The target is a YbjN domain-containing protein from Pedobacter sp. BS3.

Target sequence: MFLFGIAGTNGSFQCFADLNEDESQFIFSSICGANTPAEKKRKMLELLNAINYKLFFGNFEMNWEDGEIRFRTSISYKNLNININFIEELIMTNIITMDKSLPSIMERMFGDISIEKAIEHATKEE

Starting antibody Fv, numbered sequentially along each chain: VH: DVQLQESGPSLVKPSQTLSLTCSVTGDFLSLLLSSWIRKFPGNRLEYMGFVLVSGKTQYNPSLKSRISITRDTSKNQYYLDLNSVTTEDTATYYCANGNLEYWGQGTLVTVSA VL: DIVLTQSPATLSVTPGNSVSLSCRASQSVGNFLHWYQQKSHESPRLLIKYATTLVSGIPSRFSGSGSGTDFTLSINSVETEDFGMYFCQQNAVFPYTFGGGTKLEIK

This is the structural model for those sequences.
């Protein structure tokens, strides 16, 4: 398992990678550089869920206690032949999705975006 | 076991490109993040940049657009190219993987006319 | 860039005594602070990762403490093989940076 910070186009964030060979599991998480203030947690959950609903794989998640936001991609490969290309894709998709989402996350955290706009965005593409 | 070995020229002329190769053996996690570091005379260490297994790179802004780090997974190698070198680029160059837990032996590169 | 300031620059110690080396970051790096030893003509050797985690194979006389901006590497009962340079390094914020180092000399 290791952690490191990176700079994306839209901001800096941290990355977490872990391989559990005994359980045949790989996890990659990107971690937002700012935590959601307590008063914004429910508004943030609405945005994260709206984003998640449109993704093909990976999910945002927020720690309820401290407001930390992560984007997680993972795979369980028990009894499978795993190709390094799958892991490359899990990592790249993770980093790209966090970077693309940072402006929206930061505006929800520190700005003034309405719940109505977040809901409209989530329902418009269905 | 993780093992790293730098290779390349020990002498480079100013304005040329310094090109180094790191040959790597190791487990999957140690190969996810591949780094280049250099140590100047006087014991100052500089982190130059990395390449992830995904191909994503990140470079120290102090090197501007002079640096390129690439990888070839079929050869278990990754590379450093540093363009337009000057005598200020004279240093011992290291490749390192993971959390900088595994380092090559280092190779001294001298930039001199 | 995050500046890591190490103190003292040089530390002379009689073997058997204990020492503490300081690293201070110009802004918080959380626990993303790592300690290396480098002896003459050798590559850096990771001693402590994530501020406090002793790396496998490193003697238990080494320990790390701190978080945020103030970090300490402690060596209990220094041995003659411990002399050399010690560096802290952060990987919280790119570009990653190293401290200027502390030279540990055997008195």
């Amino acid at each position: 398992m290791f952690l490191f910070g990176i700079a994306g186009t839209n901001g800096s964030f941290q990355c977490f990678a872990d391989l559990n060979e005994d359980e045949s599991q790989f996890i990659f998480s990107s971690i937002c550089g700012a935590n959601t203030p307590a008063e914004k947690k429910r508004k943030m959950l609405e945005l994260l869920n709206a984003i998640n609903y449109k993704l093909f794989f990976g999910n945002f998640e927020m720690n309820w206690e401290d407001g930390e936001i992560r984007f997680r991609t993972s795979i369980s490969y028990k009894n499978l032949n795993i190709n390094i290309n799958f892991i490359e894709e899990l990592i790249m998709t993770n980093i790209i999705t966090m970077d693309k989402s940072l402006p929206s996350i930061m505006e929800r955290m520190f700005g003034d975006i309405s719940i109505e706009k977040a809901i409209e965005h989530a329902t418009k593409e269905e | 076991d993780v093992q790293l070995q730098e290779s390349g020229p020990s002498l480079v002329k100013p304005s040329q490109t310094l090109s180094l190769t790191c040959s790597v053996t190791g487990d999957f996690l140690s190969l996810l993040l591949s780094s280049w570091i250099r140590k100047f005379p006087g014991n100052r260490l500089e982190y130059m940049g990395f390449v992830l297994v995904s191909g994503k790179t990140q470079y120290n802004p102090s090197l501007k657009s002079r640096i390129s780090i690439t990888r070839d997974t079929s050869k278990n190698q990754y590379y450093l190219d540093l363009n337009s070198v000057t005598t200020e680029d004279t240093a011992t160059y290291y490749c390192a993987n993971g959390n900088l837990e595994y380092w090559g032996q280092g190779t001294l590169v001298t930039v001199s006319a | 860039d995050i500046v890591l300031t190490q103190s003292p620059a040089t530390l002379s110690v009689t073997p058997g005594n204990s020492v503490s080396l300081s690293c201070r970051a110009s802004q918080s790096v959380g626990n993303f602070l790592h300690w290396y030893q480098q002896k003459s003509h050798e590559s850096p050797r990771l001693l402590i990762k994530y501020a406090t985690t002793l790396v496998s194979g490193i003697p238990s006389r080494f320990s790390g403490s701190g978080s945020g901006t103030d970090f300490t590497l402690s060596i209990n009962s220094v041995e003659t093989e411990d002399f050399g340079m010690y560096f802290c390094q952060q990987n919280a914020v790119f570009p990653y940076t190293f401290g200027g180092g502390t030279k540990l000399e055997i008195k």

All structures here are predictions, and every statement about binding rests on a computed assessment of their interfaces, not on measurement.

## Light Y96V

What happens when light Y96, in CDR-L3, becomes valine? In the starting design, which is the first template for mutation, this tyrosine forms a hydrogen bond with the backbone of target G5, part of a strand.

The variant is far inferior by the score, and the template stays as it is. No reliable binding pose emerges, so there are no new contacts to interpret. Valine is short and has no hydroxyl group, and losing the bond to G5 probably removes an anchor that positions the antibody.

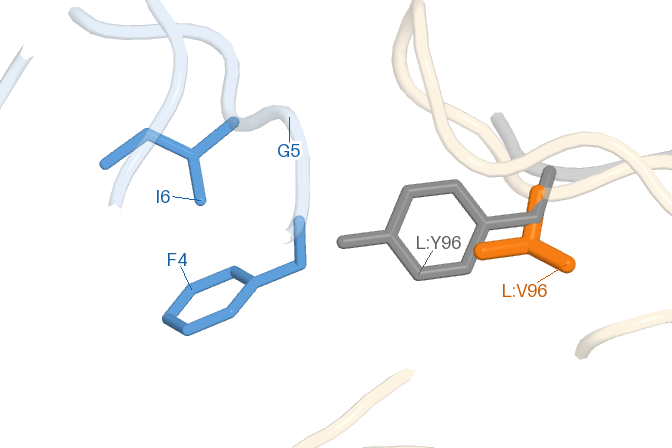
Light Y96V is overlaid on the earlier design's pose, with the old side chain in gray, the new one in orange and target F4, G5 and I6 in blue. Throughout, dashed lines are the polar contacts of just the one model drawn; the text counts only contacts that most of the models share.

## Heavy S54K

How does lysine fare in place of heavy S54? This CDR-H2 serine rests against E88, I91 and M92 on a target helix.

The modelled interface improves, and S54K becomes part of the template. The lysine itself only grazes target E88. Nearby, heavy L32 trades target F26 for I91, heavy K56 trades target I95 for M92, and heavy V53 leaves target I84. A positive charge near the acidic E88 may be favorable, but the contacts alone give no clear explanation.

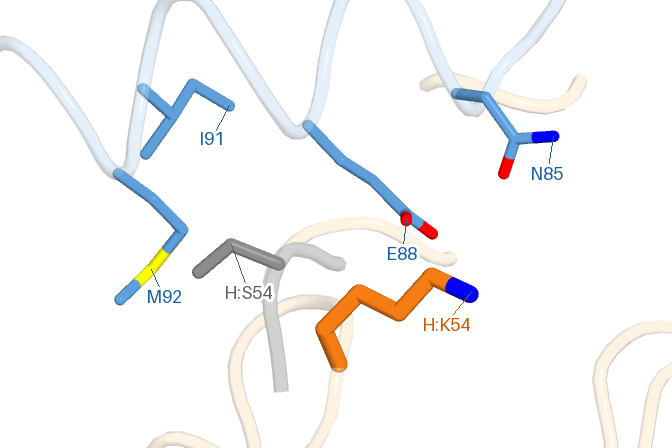
Heavy S54K is shown with target N85, E88, I91 and M92.

## Light Y50I

What does isoleucine do at light position 50, in CDR-L2? The template's tyrosine lies against target L3 and also forms a hydrogen bond with its backbone.

Y50I is predicted to be harmful and is set aside. Isoleucine still touches target L3, and heavy K54 picks up a contact with target M92, but the bond from position 50 is gone. This suggests that nonpolar contact with L3 is only part of the tyrosine's contribution.

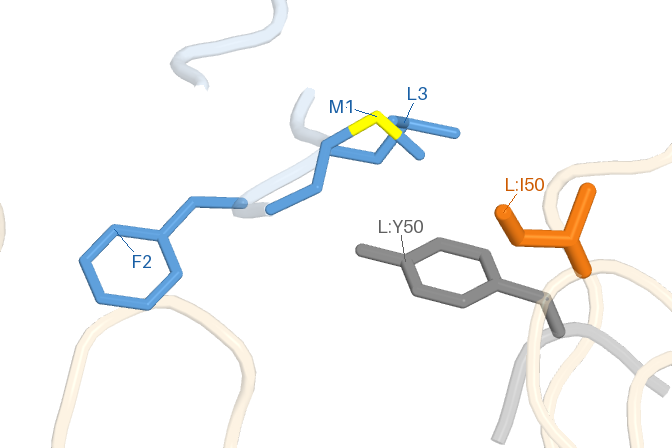
Light Y50I is shown with target M1, F2 and L3.

## Light F32I

What is the effect of exchanging light F32 for isoleucine? This CDR-L1 phenylalanine touches target L3, F4 and Q14.

The mutation is predicted to be tolerated, with no clear gain, so the template keeps F32. Isoleucine holds on to target L3 and Q14 but misses F4, while heavy K54 again meets target M92. A smaller hydrophobic side chain seems to cover enough of this surface.

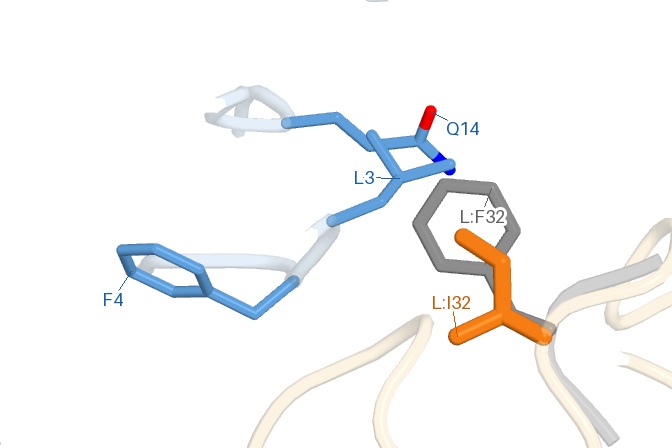
Light F32I is shown with target L3, F4 and Q14.

## Light Y50M

How does methionine compare with tyrosine at light position 50? Y50 provides both side-chain contact with target L3 and a hydrogen bond to its backbone.

This variant is predicted to bind more weakly and is not kept. Methionine reaches L3 but makes no hydrogen bond. A flexible side chain and a branched one now give the same result, which points to the tyrosine's hydroxyl, perhaps together with its flat ring, as the missing feature.

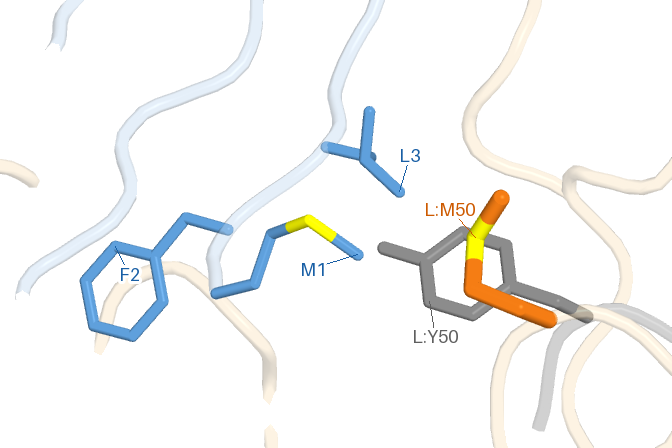
Light Y50M is shown with target M1, F2 and L3.

## Heavy G55R

What follows when heavy G55 becomes arginine? The glycine sits beside K54 in CDR-H2 and has no consistent contact with the target.

G55R is predicted to be advantageous and joins S54K in the template. The arginine forms a salt bridge with target E88, and its backbone forms a hydrogen bond with the same residue. Heavy K54 gains a hydrogen bond to target N85, heavy N99 gains one to the backbone of target L3, and heavy V53 returns to target I84, although heavy L32 leaves target I91. Pairing opposite charges probably helps settle the loop against the helix.

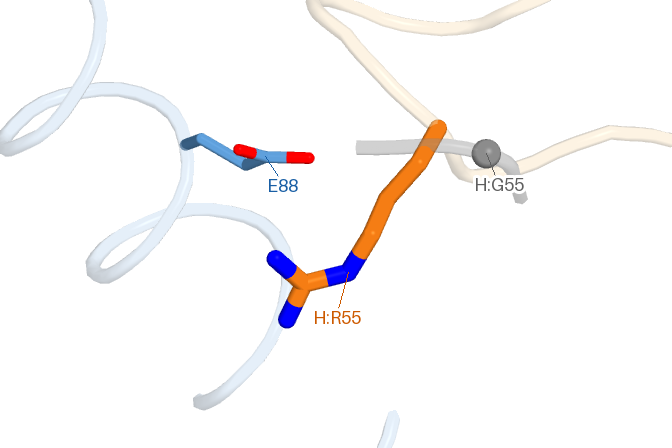
Heavy G55R is shown with target E88.

## Heavy L32V

What comes of changing heavy L32, in CDR-H1, to valine? In the model of the current template, this leucine sits against target F26.

The modelled interface deteriorates, so the leucine stays. Valine only brushes target I87 and I91. Heavy L52 also loses its contact with target F4, and heavy N99 loses its bond to the L3 backbone. Valine is one carbon shorter and branches closer to the main chain, so it likely fills this hydrophobic patch less well.

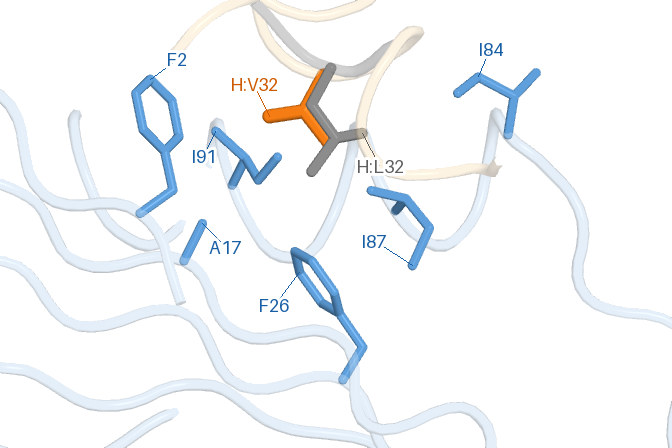
Heavy L32V is shown with target F2, A17, F26, I84, I87 and I91.

## Heavy L33F with light Y50K

How do heavy L33F and light Y50K behave together? L33, in CDR-H1, touches target F2 and F4, while Y50 contacts target L3 and bonds to its backbone.

The pair is inferior by the score, and neither mutation is carried forward. Heavy F33 keeps both aromatic partners, whereas light K50 touches L3 without the hydrogen bond. Heavy L31 gains target I84, and heavy L32 gains I84 and I87. In CDR-H2, V53, K54 and K56 lose target I84, N85 and M92, respectively. The result fits the other Y50 replacements, but L33F is not tested alone and its own effect is unknown.

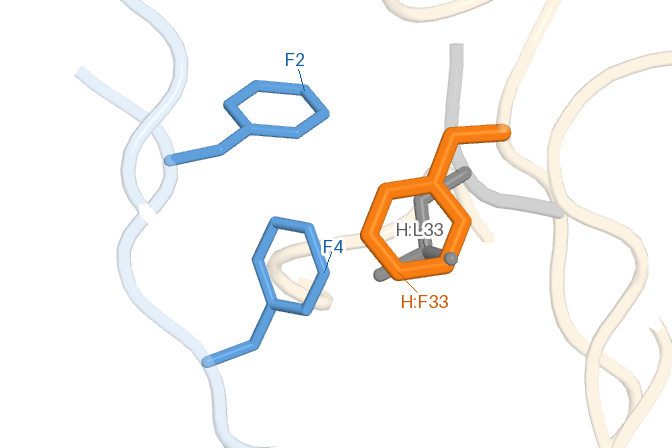
Heavy L33F is shown with target F2 and F4.

## Heavy K56F with light F32I

What about heavy K56F combined with light F32I? In the template, the CDR-H2 lysine touches target M92, and the CDR-L1 phenylalanine touches target L3, F4 and Q14.

The variant is predicted to bind more tightly, and both mutations enter the template. Heavy F56 spans target I6, M92 and I95, while light I32 retains only L3. An aromatic ring suits this nonpolar surface between strand and helix. Because F32I alone made little difference on an earlier template, K56F is the likelier source of the gain, though it is never tested by itself.

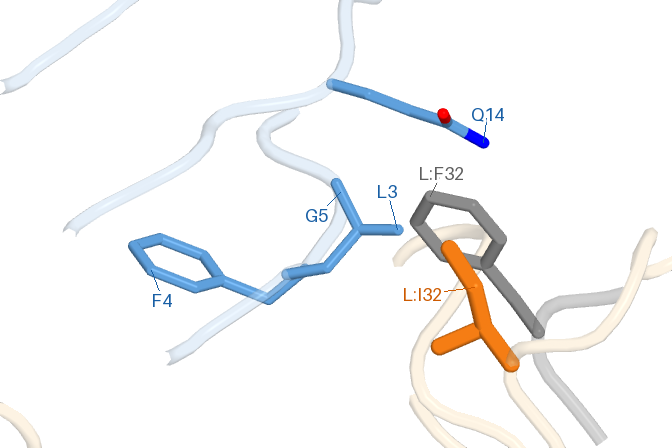
Light F32I is shown with target L3, F4, G5 and Q14.

## Light Y96I

How does this template respond to isoleucine at light position 96? Y96 still makes its hydrogen bond to the backbone of target G5.

Y96I is predicted to be damaging, and the tyrosine is retained. Isoleucine finds no lasting contact with the target. Light N91 loses its hydrogen bond to the L3 backbone and gains contact with target F4, while heavy L32 gains target F26. As with valine, the likely problem is an aliphatic side chain that cannot bond to the strand. The penalty is smaller this time, but the templates differ, so the two substitutions cannot be ranked directly.

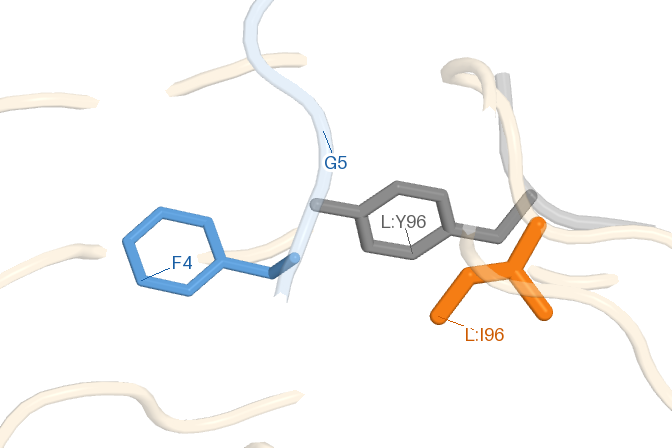
Light Y96I is shown with target F4 and G5.

## Light V93Y

What does tyrosine do in place of light V93? This CDR-L3 valine makes no regular contact with the target.

The modelled interface is about as good as before, and the template keeps valine. The tyrosine reaches target S12, and heavy R55 shows a backbone hydrogen bond to target E88. Touching a small polar residue at the margin of the site apparently adds little.

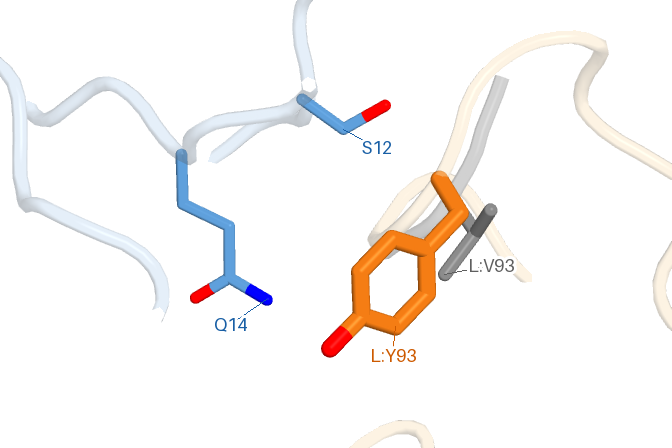
Light V93Y is shown with target S12 and Q14.

## Heavy N99G

What happens if heavy N99, in CDR-H3, becomes glycine? The asparagine lies against target F2.

N99G is predicted to be harmless but offers no advantage, so it is not adopted. Glycine keeps only a faint contact with F2. The polar asparagine probably gains little from lying against that aromatic ring.

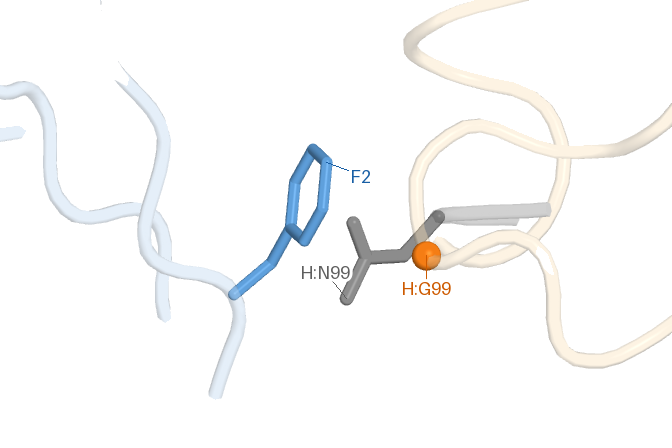
Heavy N99G is shown with target F2.

## Heavy N99G with light A92G

How does heavy N99G fare alongside light A92G? N99 contacts target F2, and A92, in CDR-L3, just skims target G5 and Q14.

By the score, this variant is level with the template, which remains unchanged. Heavy G99 has no persistent contact, light G92 skims the same two residues as alanine, and light I32 gains target Q14. Neither of the removed side chains appears to carry much of the interface.

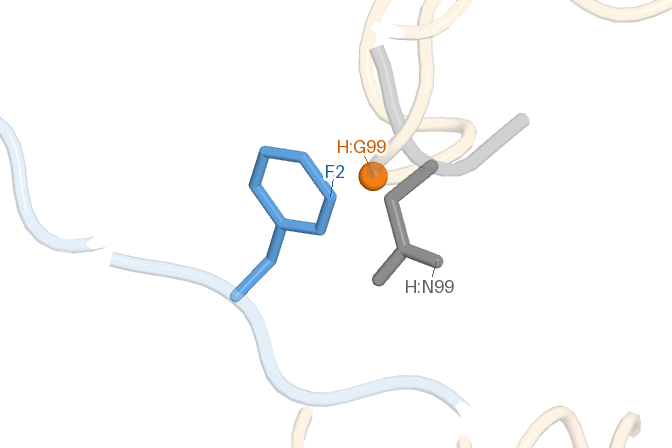
Heavy N99G is shown with target F2.

## Light T52S

What is the effect of serine in place of light T52? This CDR-L2 threonine has no stable contact with the target.

Predicted binding is essentially unchanged, and T52 stays. Serine does not engage the target either, so removing a methyl group here presumably goes unfelt at the interface.

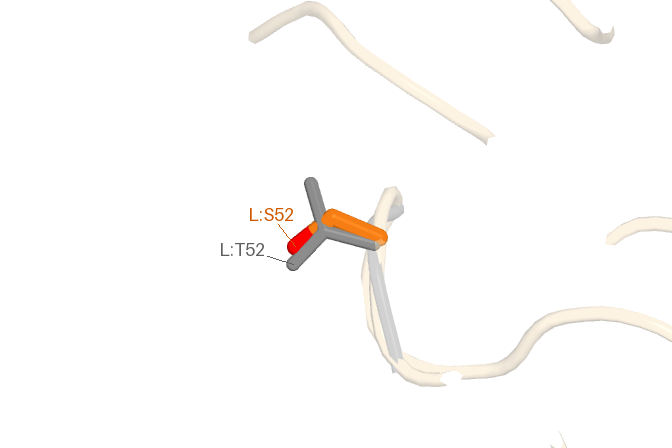
Light T52S is shown with no target residue near enough to be drawn.

## Heavy F28P/L29P

What do two prolines do in CDR-H1? Heavy F28 touches target I87, and heavy L29 touches target L19.

F28P/L29P is predicted to be tolerated, without improving on the template, and is left out. Neither proline keeps a regular contact with the target. The two lost contacts may be peripheral, or a stiffer loop may offset their loss, but the contacts cannot settle which.

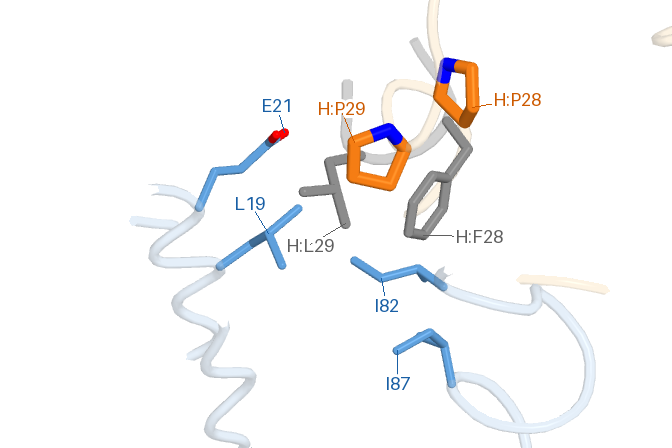
Heavy F28P/L29P is shown with target L19, E21, I82 and I87.

## The resulting design

The best design carries heavy S54K/G55R/K56F and light F32I. It is far superior to the starting design by the score, and its interface is predicted with confidence.

Final sequence: VH: DVQLQESGPSLVKPSQTLSLTCSVTGDFLSLLLSSWIRKFPGNRLEYMGFVLVKRFTQYNPSLKSRISITRDTSKNQYYLDLNSVTTEDTATYYCANGNLEYWGQGTLVTVSA VL: DIVLTQSPATLSVTPGNSVSLSCRASQSVGNILHWYQQKSHESPRLLIKYATTLVSGIPSRFSGSGSGTDFTLSINSVETEDFGMYFCQQNAVFPYTFGGGTKLEIK

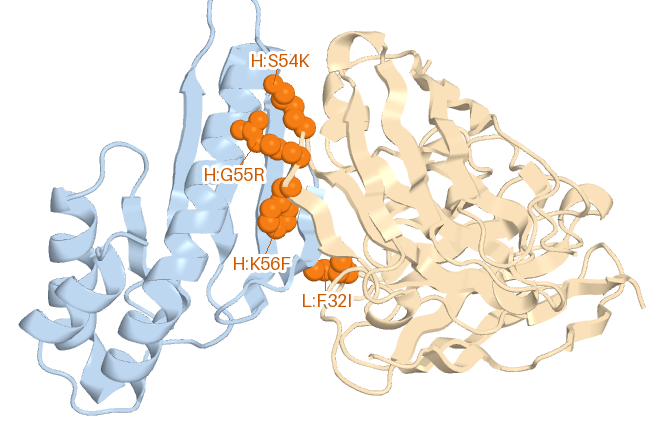
The final complex is shown with the target in pale blue, the binder in pale orange and the side chains that differ from the start as orange spheres.

## What this target wants

The predictions favor a binder that makes hydrogen bonds to the backbone of the target strand running from F2 to A7. Light Y50 bonds to L3 and light Y96 to G5, and every variant replacing either tyrosine is predicted to bind more weakly. Light N91 and heavy Q58 add bonds along the same strand, though neither is tested by mutation.

On the target helix, the models favor basic residues at heavy 54 and 55, where lysine bonds to N85 and arginine pairs with E88. Nonpolar surfaces call for hydrophobic side chains of sufficient reach: probably an aromatic ring at heavy 56 against target I6, M92 and I95, and leucine at heavy 32, which contacts target F2 in the final model. Light 32 accepts either phenylalanine or isoleucine against target L3.

The changes tried at heavy 28, 29 and 99 and at light 52, 92 and 93 have little predicted effect. The predictions argue against shortening heavy L32 to valine and against giving up either tyrosine that bonds to the target's backbone.